Mutations in a minibinder against UPF0342 protein Gferi_26900

The target is the UPF0342 protein Gferi_26900 from Geosporobacter.

Target sequence: MNIHDYAHQLAKALKNSDEFRQYKRLQAEVQKTPQLKQMIDDFHKRQIELQAAQLSGQTLDQSKTEQIQKLYEVIAKDPMAAEFLHAEIRFSQLIGDVYKIIGEAVDMKDMFS

Starting binder sequence: MFEFLREAFKDSEDELAREFMEAFMEVIPEKRAAGDEEGIEEIVRIFGSQMFFYAIKAEIERQ

In silico complex, binder last:
């Protein structure tokens, strides 16, 4: 079996995983609620902005961190939205596990040389 | 060096994800030139995983 065959098997396993299926199901429910979707999109953009600041070496703004936490608390009052955010974390963790397995096997830092 | 990642995100409508990716791609060569191998390992481990997830998430949203 060549590497492309293994990659297709991995893709199939990911698509069939509980993590992916639950994430997709809840994503569809969020899309039916435009105001909630907008709040979740805003939450994600603020998280990405904070992560980009960390990567560039900027001092973290505690006011922005508190704003992100407060937005999460508002979103999480909706039980379906809370479930979606949890499913997103679990799917992200699954993807991170795959990334770590590959990275350990090929010494990922050499791939960015 | 990181053209495949740059191409994956260049059509993304999420400007912050693109900005994060660009910053990530600029930091690794700088740390390598400085001989900071521990810094490279940390960046690849933590932020590389996040970039991989963002790429998959963007593809899911296109579908």
């Amino acid at each position: 079996m060549n590497i492309h065959d293994y990659a297709h098997q991995l893709a199939k396993a990911l698509k069939n995983s509980d993590e992916f299926r639950q994430y997709k199901r809840l994503q569809a429910e969020v899309q039916k609620t435009p105001q909630l979707k907008q709040m979740i999109d805003d939450f994600h953009k603020r998280q990405i902005e904070l992560q980009a600041a960390q990567l560039s070496g900027q001092t973290l703004d505690q006011s922005k961190t508190e704003q992100i936490q407060k937005l999460y608390e508002v979103i999480a009052k909706d039980p379906m939205a809370a479930e979606f955010l949890h499913a997103e974390i679990r799917f992200s963790q699954l993807i991170g596990d795959v990334y770590k397995i590959i990275g350990e096997a090929v010494d990922m830092k050499d791939m960015f040389s | 060096m990181f053209e495949f990642l740059r191409e994956a995100f260049k059509d993304s409508e999420d400007e912050l994800a693109r900005e994060f990716m660009e910053a990530f791609m600029e930091v690794i060569p700088e740390k390598r030139a400085a001989g900071d191998e521990e810094g490279i390992e940390e960046i690849v481990r933590i932020f590389g995983s996040q970039m991989f997830f963002y790429a998959i998430k963007a593809e899911i949203e296109r579908q």

All structures and binding effects described here are computed predictions, not measurements.

1. The first design makes one mutation in each binder helix: Phe2Leu, Phe20Ala and Ser49Pro. The original residues have no assignable contacts, because the starting binder cannot be placed reliably on the target. The modelled interaction stays about the same. Placement remains uncertain, and the starting sequence stays the incumbent, the best design so far.

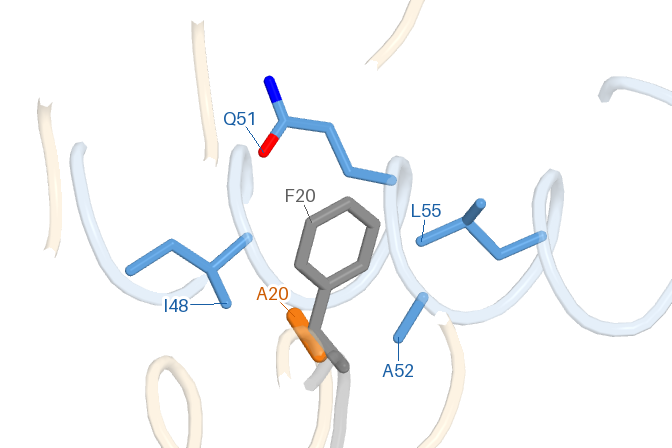
Binder Phe20Ala near target Ile48, Gln51, Ala52 and Leu55, with the old side chain gray, the new one orange and target residues blue. The close-ups each come from a single predicted structure, whose polar contacts are dashed; the description keeps to bonds found in a majority of the models.

2. Ala17Gly in helix 2 is paired with Ile60Leu in helix 3, again at positions with no known partners. There is little change in the modelled interaction. The binder still lacks a settled position, so there are no contacts to interpret, and neither mutation is kept.

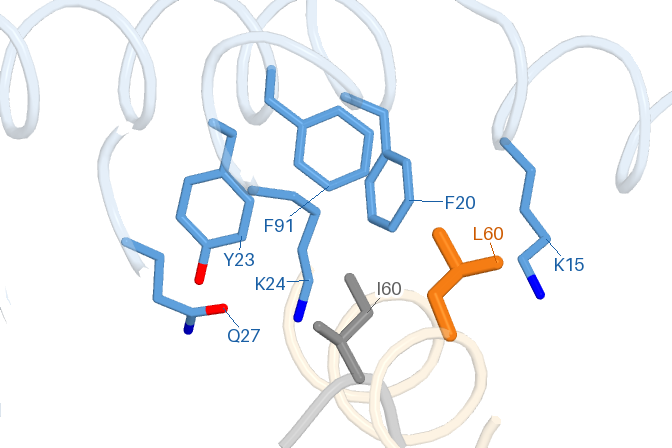
Binder Ile60Leu beside target Lys15, Phe20, Tyr23 and Phe91.

3. Leu16Val, Glu19Phe and Glu30Gln alter helix 2, whose contacts are so far undefined. The modelled interaction gets stronger, and this design becomes the incumbent. The binder now has a defined position: Val16 rests against target Asp41 and Lys45, Phe19 lies across target Lys45, Ile48 and Glu49, and Gln30 hydrogen-bonds to target Ser56. Phenylalanine plausibly adds nonpolar contact while removing a negative charge near target Glu49, although the mutations cannot be credited separately.

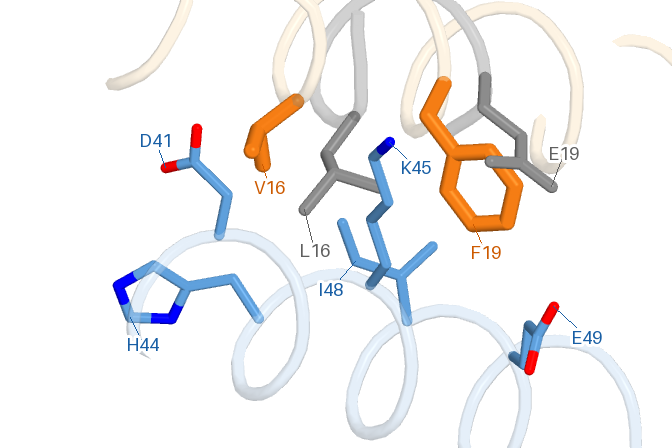
Binder Leu16Val and Glu19Phe near target Asp41, Lys45, Ile48 and Glu49, with the old binder laid onto the new pose.

4. Gln50Glu, Phe52Met and Glu61Asn all fall in helix 3. In the incumbent, Gln50 and Glu61 hydrogen-bond to target Gln51 and Gln27 respectively, while Phe52 sits against target Ile95 and Tyr99. The modelled interaction is essentially unchanged, and the incumbent stays. Each replacement keeps its predecessor's contacts, suggesting that these sites tolerate some variation when their polar or hydrophobic character is preserved.

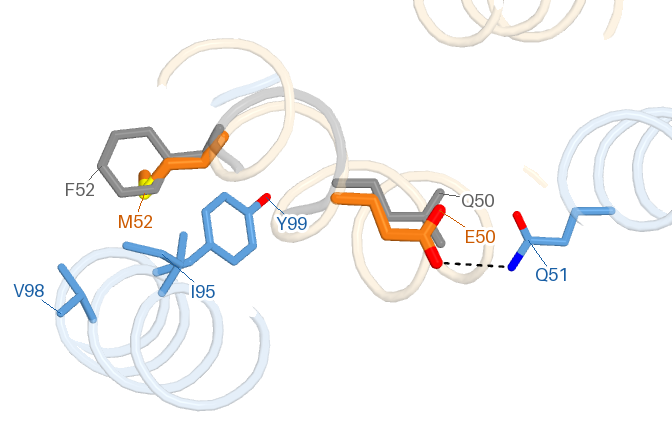
Binder Phe52Met and Gln50Glu with target Gln51, Ile95, Val98 and Tyr99.

5. The next design combines Gly48Leu, Phe52Glu and Ile60Tyr. Binder Gly48 only grazes target Tyr99, Phe52 covers target Ile95 and Tyr99, and Ile60 meets target Phe20. The modelled interaction gets much weaker, and the design is dropped. The binder can no longer be placed reliably. Putting a carboxylate against a hydrophobic patch is a likely cost, though the added bulk at positions 48 and 60 may contribute.

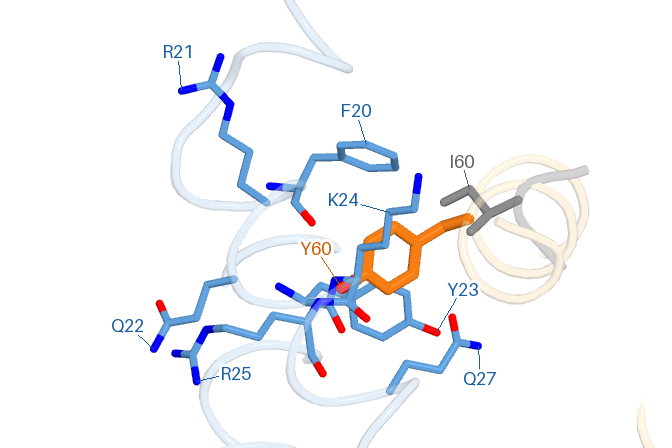
Binder Ile60Tyr near target Phe20, Tyr23, Lys24 and Gln27, with the variant laid onto the earlier pose.

6. Gly48Ile, Ser49Ile and Phe52Tyr change the binder residues around target Tyr99, which Gly48 brushes and the other two contact directly. Phe52 also touches target Ile95. The result is a much weaker modelled interaction, so the incumbent stands. No dependable binding position remains. Two β-branched side chains may crowd target Tyr99, or the new hydroxyl may be poorly accommodated on this nonpolar surface.

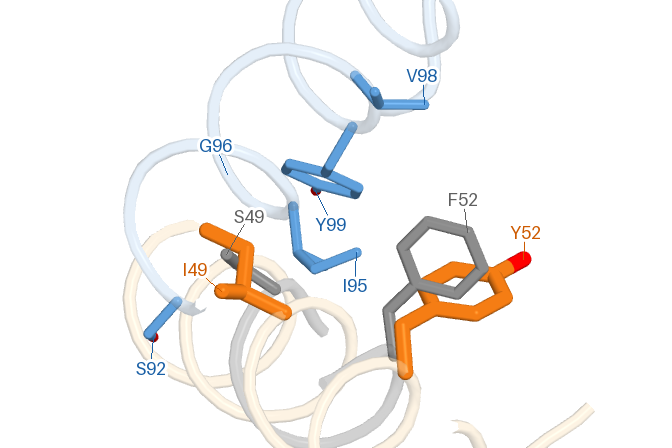
Binder Ser49Ile and Phe52Tyr beside target Ile95, Val98 and Tyr99.

7. Ile56Val shortens a side chain lying against target Phe91 and Ile95, and Glu61Leu replaces the hydrogen-bond partner of target Gln27. With this pair the modelled interaction gets stronger, and both mutations are carried forward. Val56 retains the contact with target Phe91, while Leu61 lies along target Gln27 and Gln31. Leucine favors helices and can cover the methylene groups of polar side chains, which may explain the gain, but its effect is not isolated.

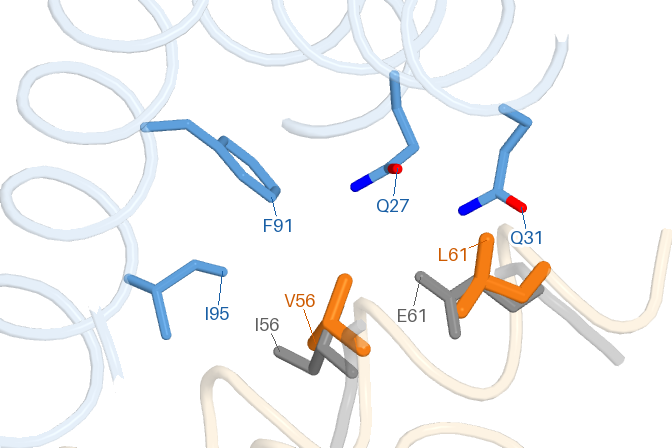
Binder Ile56Val and Glu61Leu with target Gln27, Gln31, Phe91 and Ile95.

8. Phe53Asn replaces a ring that touches target Tyr23, Phe91 and Ser92, and Leu61Val shortens the residue beside target Gln27 and Gln31. The modelled interaction becomes much weaker, and neither is kept. Asn53 hydrogen-bonds to the side chain and backbone of target Ser92 and touches Ile95, but reaches neither aromatic ring. Val61 merely skims target Lys24. Binder Lys57 gains contacts with target Phe91 and Ser92, while binder Ile60 loses target Tyr23. The new hydrogen bonds apparently do not repay the lost nonpolar packing.

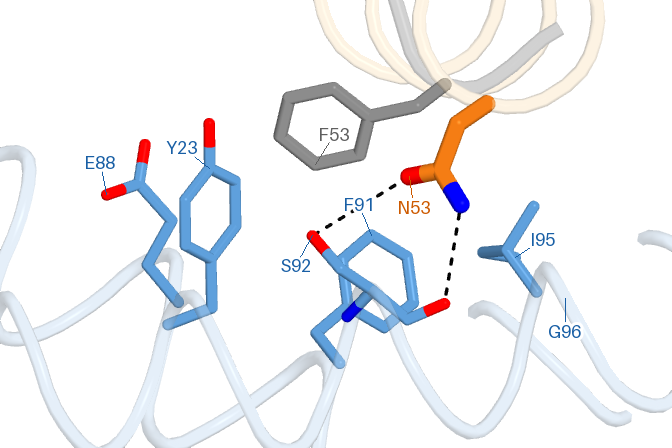
Binder Phe53Asn among target Tyr23, Phe91, Ser92 and Ile95.

9. Gln30Asn is tried with Tyr54Leu. Binder Gln30 hydrogen-bonds to target Ser56, and Tyr54 makes only glancing contact with target Ile48. Together the mutations make the modelled interaction much weaker, and both are discarded. The binder's position becomes uncertain, a larger effect than these modest contacts explain. The shorter amide may fall short of target Ser56, or Tyr54 may support the binder's own fold.

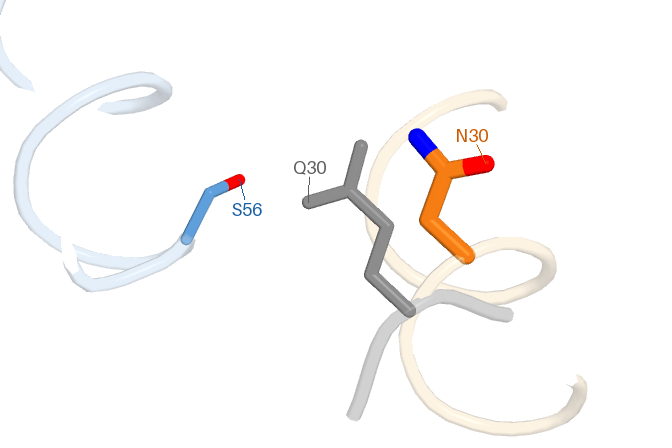
Binder Gln30Asn next to target Ser56.

10. Lys31Arg and Ile43Glu both adjoin target Leu55. Binder Lys31 hydrogen-bonds to its backbone and touches target Ser56, while Ile43 rests against the leucine. The modelled interaction gets much weaker, leaving the incumbent in place. Arg31 keeps the backbone bond and both new residues touch target Leu55, but binder Gln30 loses its bond to target Ser56. Added contacts, from binder Arg32 to target Ser113 and binder Phe53 to target Ile95, do not compensate. A charge pressed against leucine is one plausible cause, and the lost hydrogen bond another.

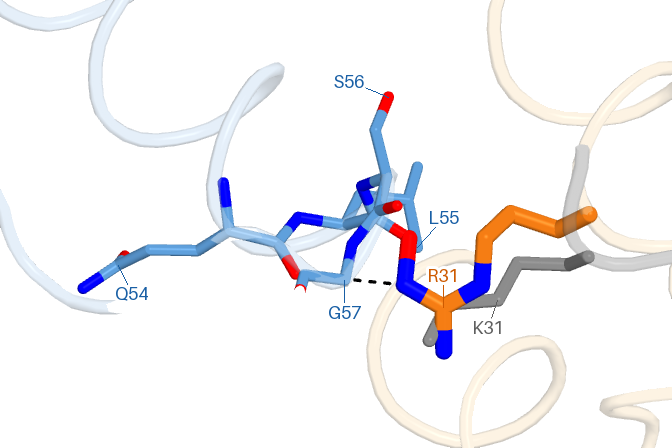
Binder Lys31Arg beside target Gln54, Leu55, Ser56 and Gly57.

11. Gly48Met adds a side chain at the edge of target Tyr99, and Ile60Leu reshapes one that contacts target Phe20 and Tyr23. A stronger modelled interaction makes this the new incumbent. Met48 reaches target Met111, and Leu60 nestles among target Leu14, Lys15, Phe20 and Phe91. Neighboring contacts shift: binder Phe53 trades target Tyr23 for Ile95, binder Lys57 gains target Tyr23 and Phe91, and binder Val56 and Leu61 lose target Phe91 and Gln27 respectively. Flexible methionine and the different branching of leucine may both improve the hydrophobic fit. Ile60Leu brings no evident gain in design 2, perhaps because that binder has no settled interface.

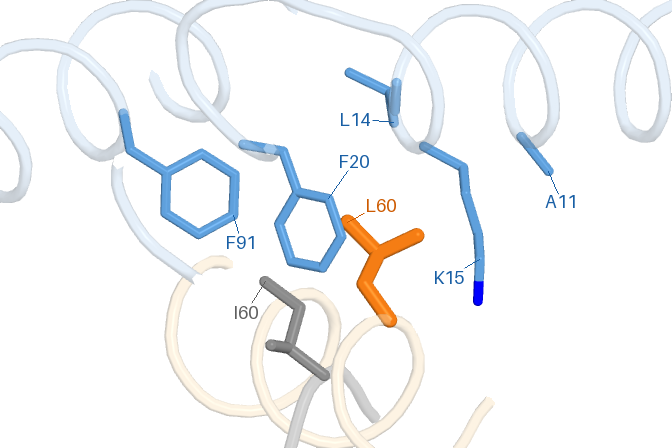
Binder Ile60Leu among target Leu14, Lys15, Phe20 and Phe91, with the old binder laid onto the new pose.

12. Ile46Tyr, Ser49Pro and Gln63Asn change residues that touch target Leu55, Tyr99 and Lys15 respectively. Here the modelled interaction gets weaker, and the design is set aside. Tyr46 hardly reaches target Leu55, Pro49 stays against target Tyr99, and the backbone of Asn63 hydrogen-bonds to target Lys15. Binder Phe24 loses target Gln51 and Leu55, although binder Phe47 picks up that leucine and binder Lys57 bonds to target Tyr23. Since the other two positions keep their partners, a poor fit of the tyrosine is the likeliest explanation.

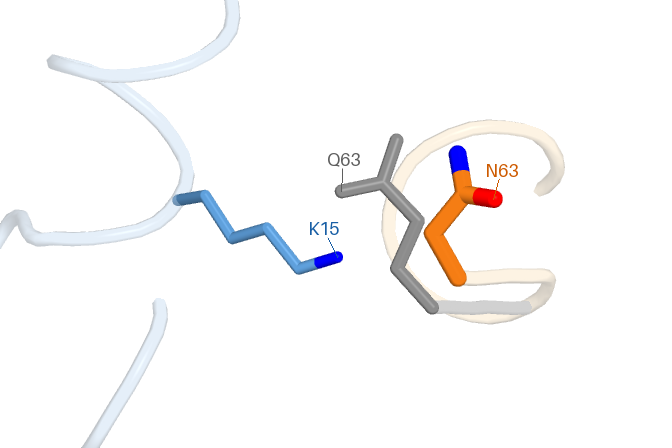
Binder Gln63Asn next to target Lys15.

13. Phe24Gln, Phe53Tyr and Leu60Tyr are introduced together. Binder Phe24 covers target Gln51, Ala52 and Leu55; Phe53 meets target Phe91, Ser92 and Ile95; and Leu60 sits among target Leu14, Lys15, Phe20 and Phe91. The modelled interaction is much weaker than that of the incumbent, which is retained. No reliable placement survives. Each mutation brings a polar group into a largely nonpolar contact, and the tyrosines add bulk, so both desolvation and crowding are plausible costs.

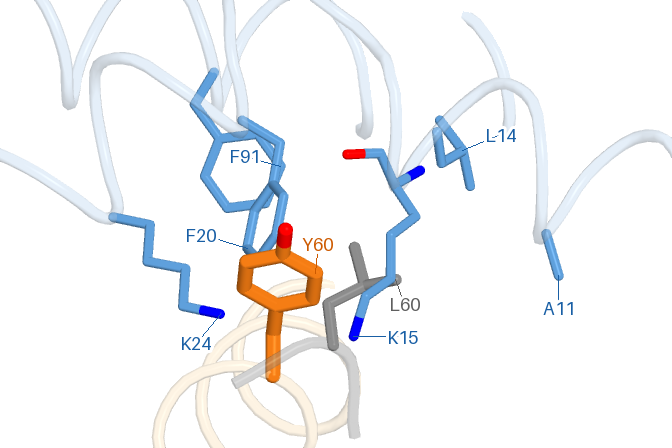
Binder Leu60Tyr near target Leu14, Lys15, Phe20 and Phe91, with the variant laid onto the earlier pose.

14. Val16Gly and Lys31Thr lie at opposite ends of helix 2. Binder Val16 now touches target Asp41 and His44, while Lys31 bonds to the backbone of target Leu55 and contacts Ser56. This pair leaves the modelled interaction much weaker and is not kept. Gly16 and Thr31 only brush target Ile48 and Leu55 respectively, and the salt bridge from binder Glu15 to target Lys45 disappears. The shorter residues probably loosen the contacts at both ends, and glycine may also destabilize the helix.

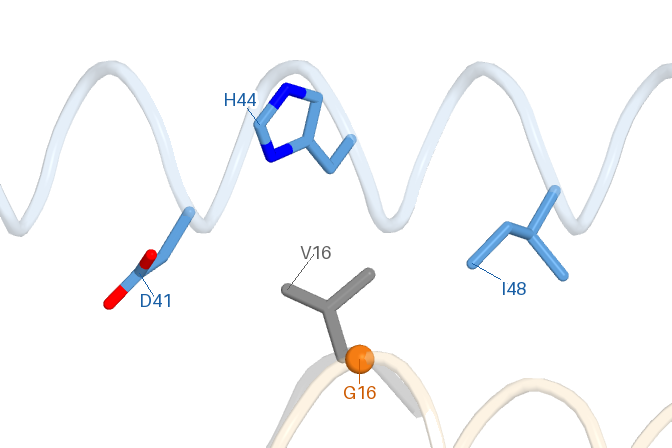
Binder Val16Gly with target Asp41, His44 and Ile48.

15. Phe20Leu, Ile28Phe and Ser49Pro form the next design. Binder Phe20 lies against target Ile48, Ile28 has no persistent target contact, and Ser49 touches target Tyr99. The modelled interaction gets stronger, and all three enter the incumbent. Leu20 and Pro49 keep the same partners, while Phe28 just reaches target Phe112. Binder Ile46 gains target Gln51, and binder Phe47 gains target Ala52 and Leu55, as binder Phe24 loses target Gln51 and Leu55 and binder Lys31 loses target Ser56. The gain may come from helix 3 settling against this stretch of the target. Proline also appears in designs 1 and 12, so it does not ensure improvement.

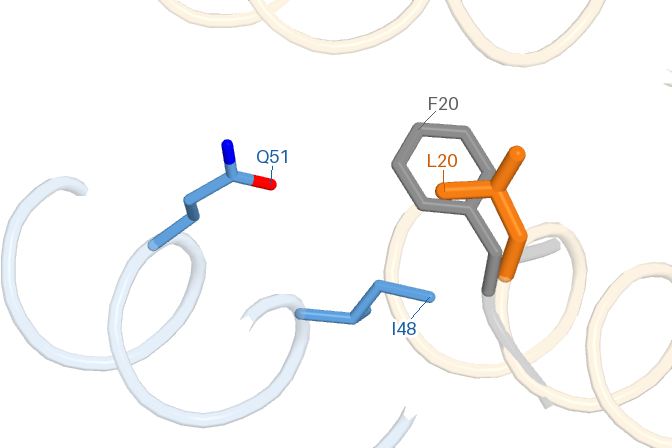
Binder Phe20Leu beside target Ile48 and Gln51.

16. Glu15Ser is combined with Gln63Asn. Binder Glu15 forms a salt bridge with target Lys45 but also lies near the like charge of target Asp41, and Gln63 grazes target Lys15. The modelled interaction holds about level, so the incumbent remains. Ser15 hydrogen-bonds to target Lys45, which binder Val16 now touches too, and the Asn63 backbone bonds to target Lys15. Giving up the salt bridge may be offset by these contacts and the relief of repulsion.

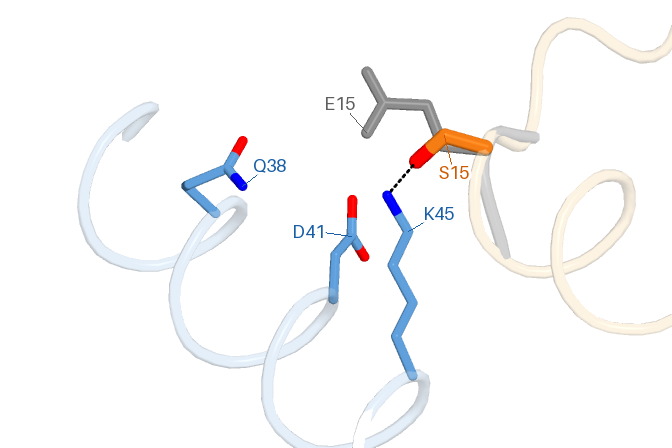
Binder Glu15Ser with target Gln38, Asp41 and Lys45.

Design 15 is the best overall, with a confidently predicted interface and a much stronger modelled interaction than the starting binder. It carries Leu16Val, Glu19Phe, Phe20Leu, Ile28Phe, Glu30Gln, Gly48Met, Ser49Pro, Ile56Val, Ile60Leu and Glu61Leu.

Final binder sequence: MFEFLREAFKDSEDEVARFLMEAFMEVFPQKRAAGDEEGIEEIVRIFMPQMFFYAVKAELLRQ

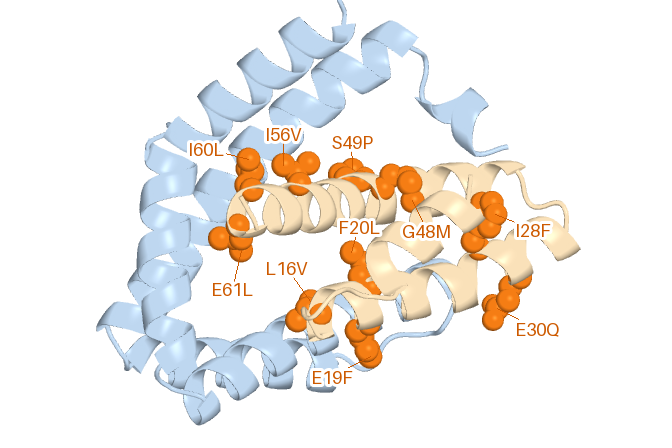
The final complex, with the target pale blue, the binder pale orange and side chains that differ from the start as orange spheres.

Against this target, the predictions favor a broad hydrophobic face built from binder helices 2 and 3. On helix 3, they favor methionine at 48 against target Tyr99 and Phe112, a compact residue at 49, and phenylalanine or methionine at 52 against target Ile95 and Tyr99. Further along, phenylalanine at 53 and valine at 56 cover the patch around target Phe91 and Ile95, and leucines at 60 and 61 meet target Phe20. On helix 2, Val16, Phe19 and Leu20 supply nonpolar contact from target Asp41 to Glu49, while the binder's Ile43, Ile46 and Phe47 gather around target Leu55.

Polar contacts complete the modelled interface. Binder Lys31 bonds to the backbone of target Leu55, binder Gln50 and Lys57 bond to target Gln51 and Tyr23, and binder Glu15 and Glu41 form salt bridges with target Lys45 and Lys109. Serine at 15 and glutamate at 50 appear tolerated.

The predictions disfavor designs with charged or polar replacements at binder positions 24, 43, 52 and 53, tyrosine at 46 or 60, branched side chains at 48 or 49, glycine at 16, asparagine at 30, or arginine or threonine at 31. Each of these is tried alongside other mutations, so the broad pattern is firmer than any single rule: the predictions favor nonpolar side chains of matching size and shape over added bulk or hydrogen bonds gained at the expense of packing.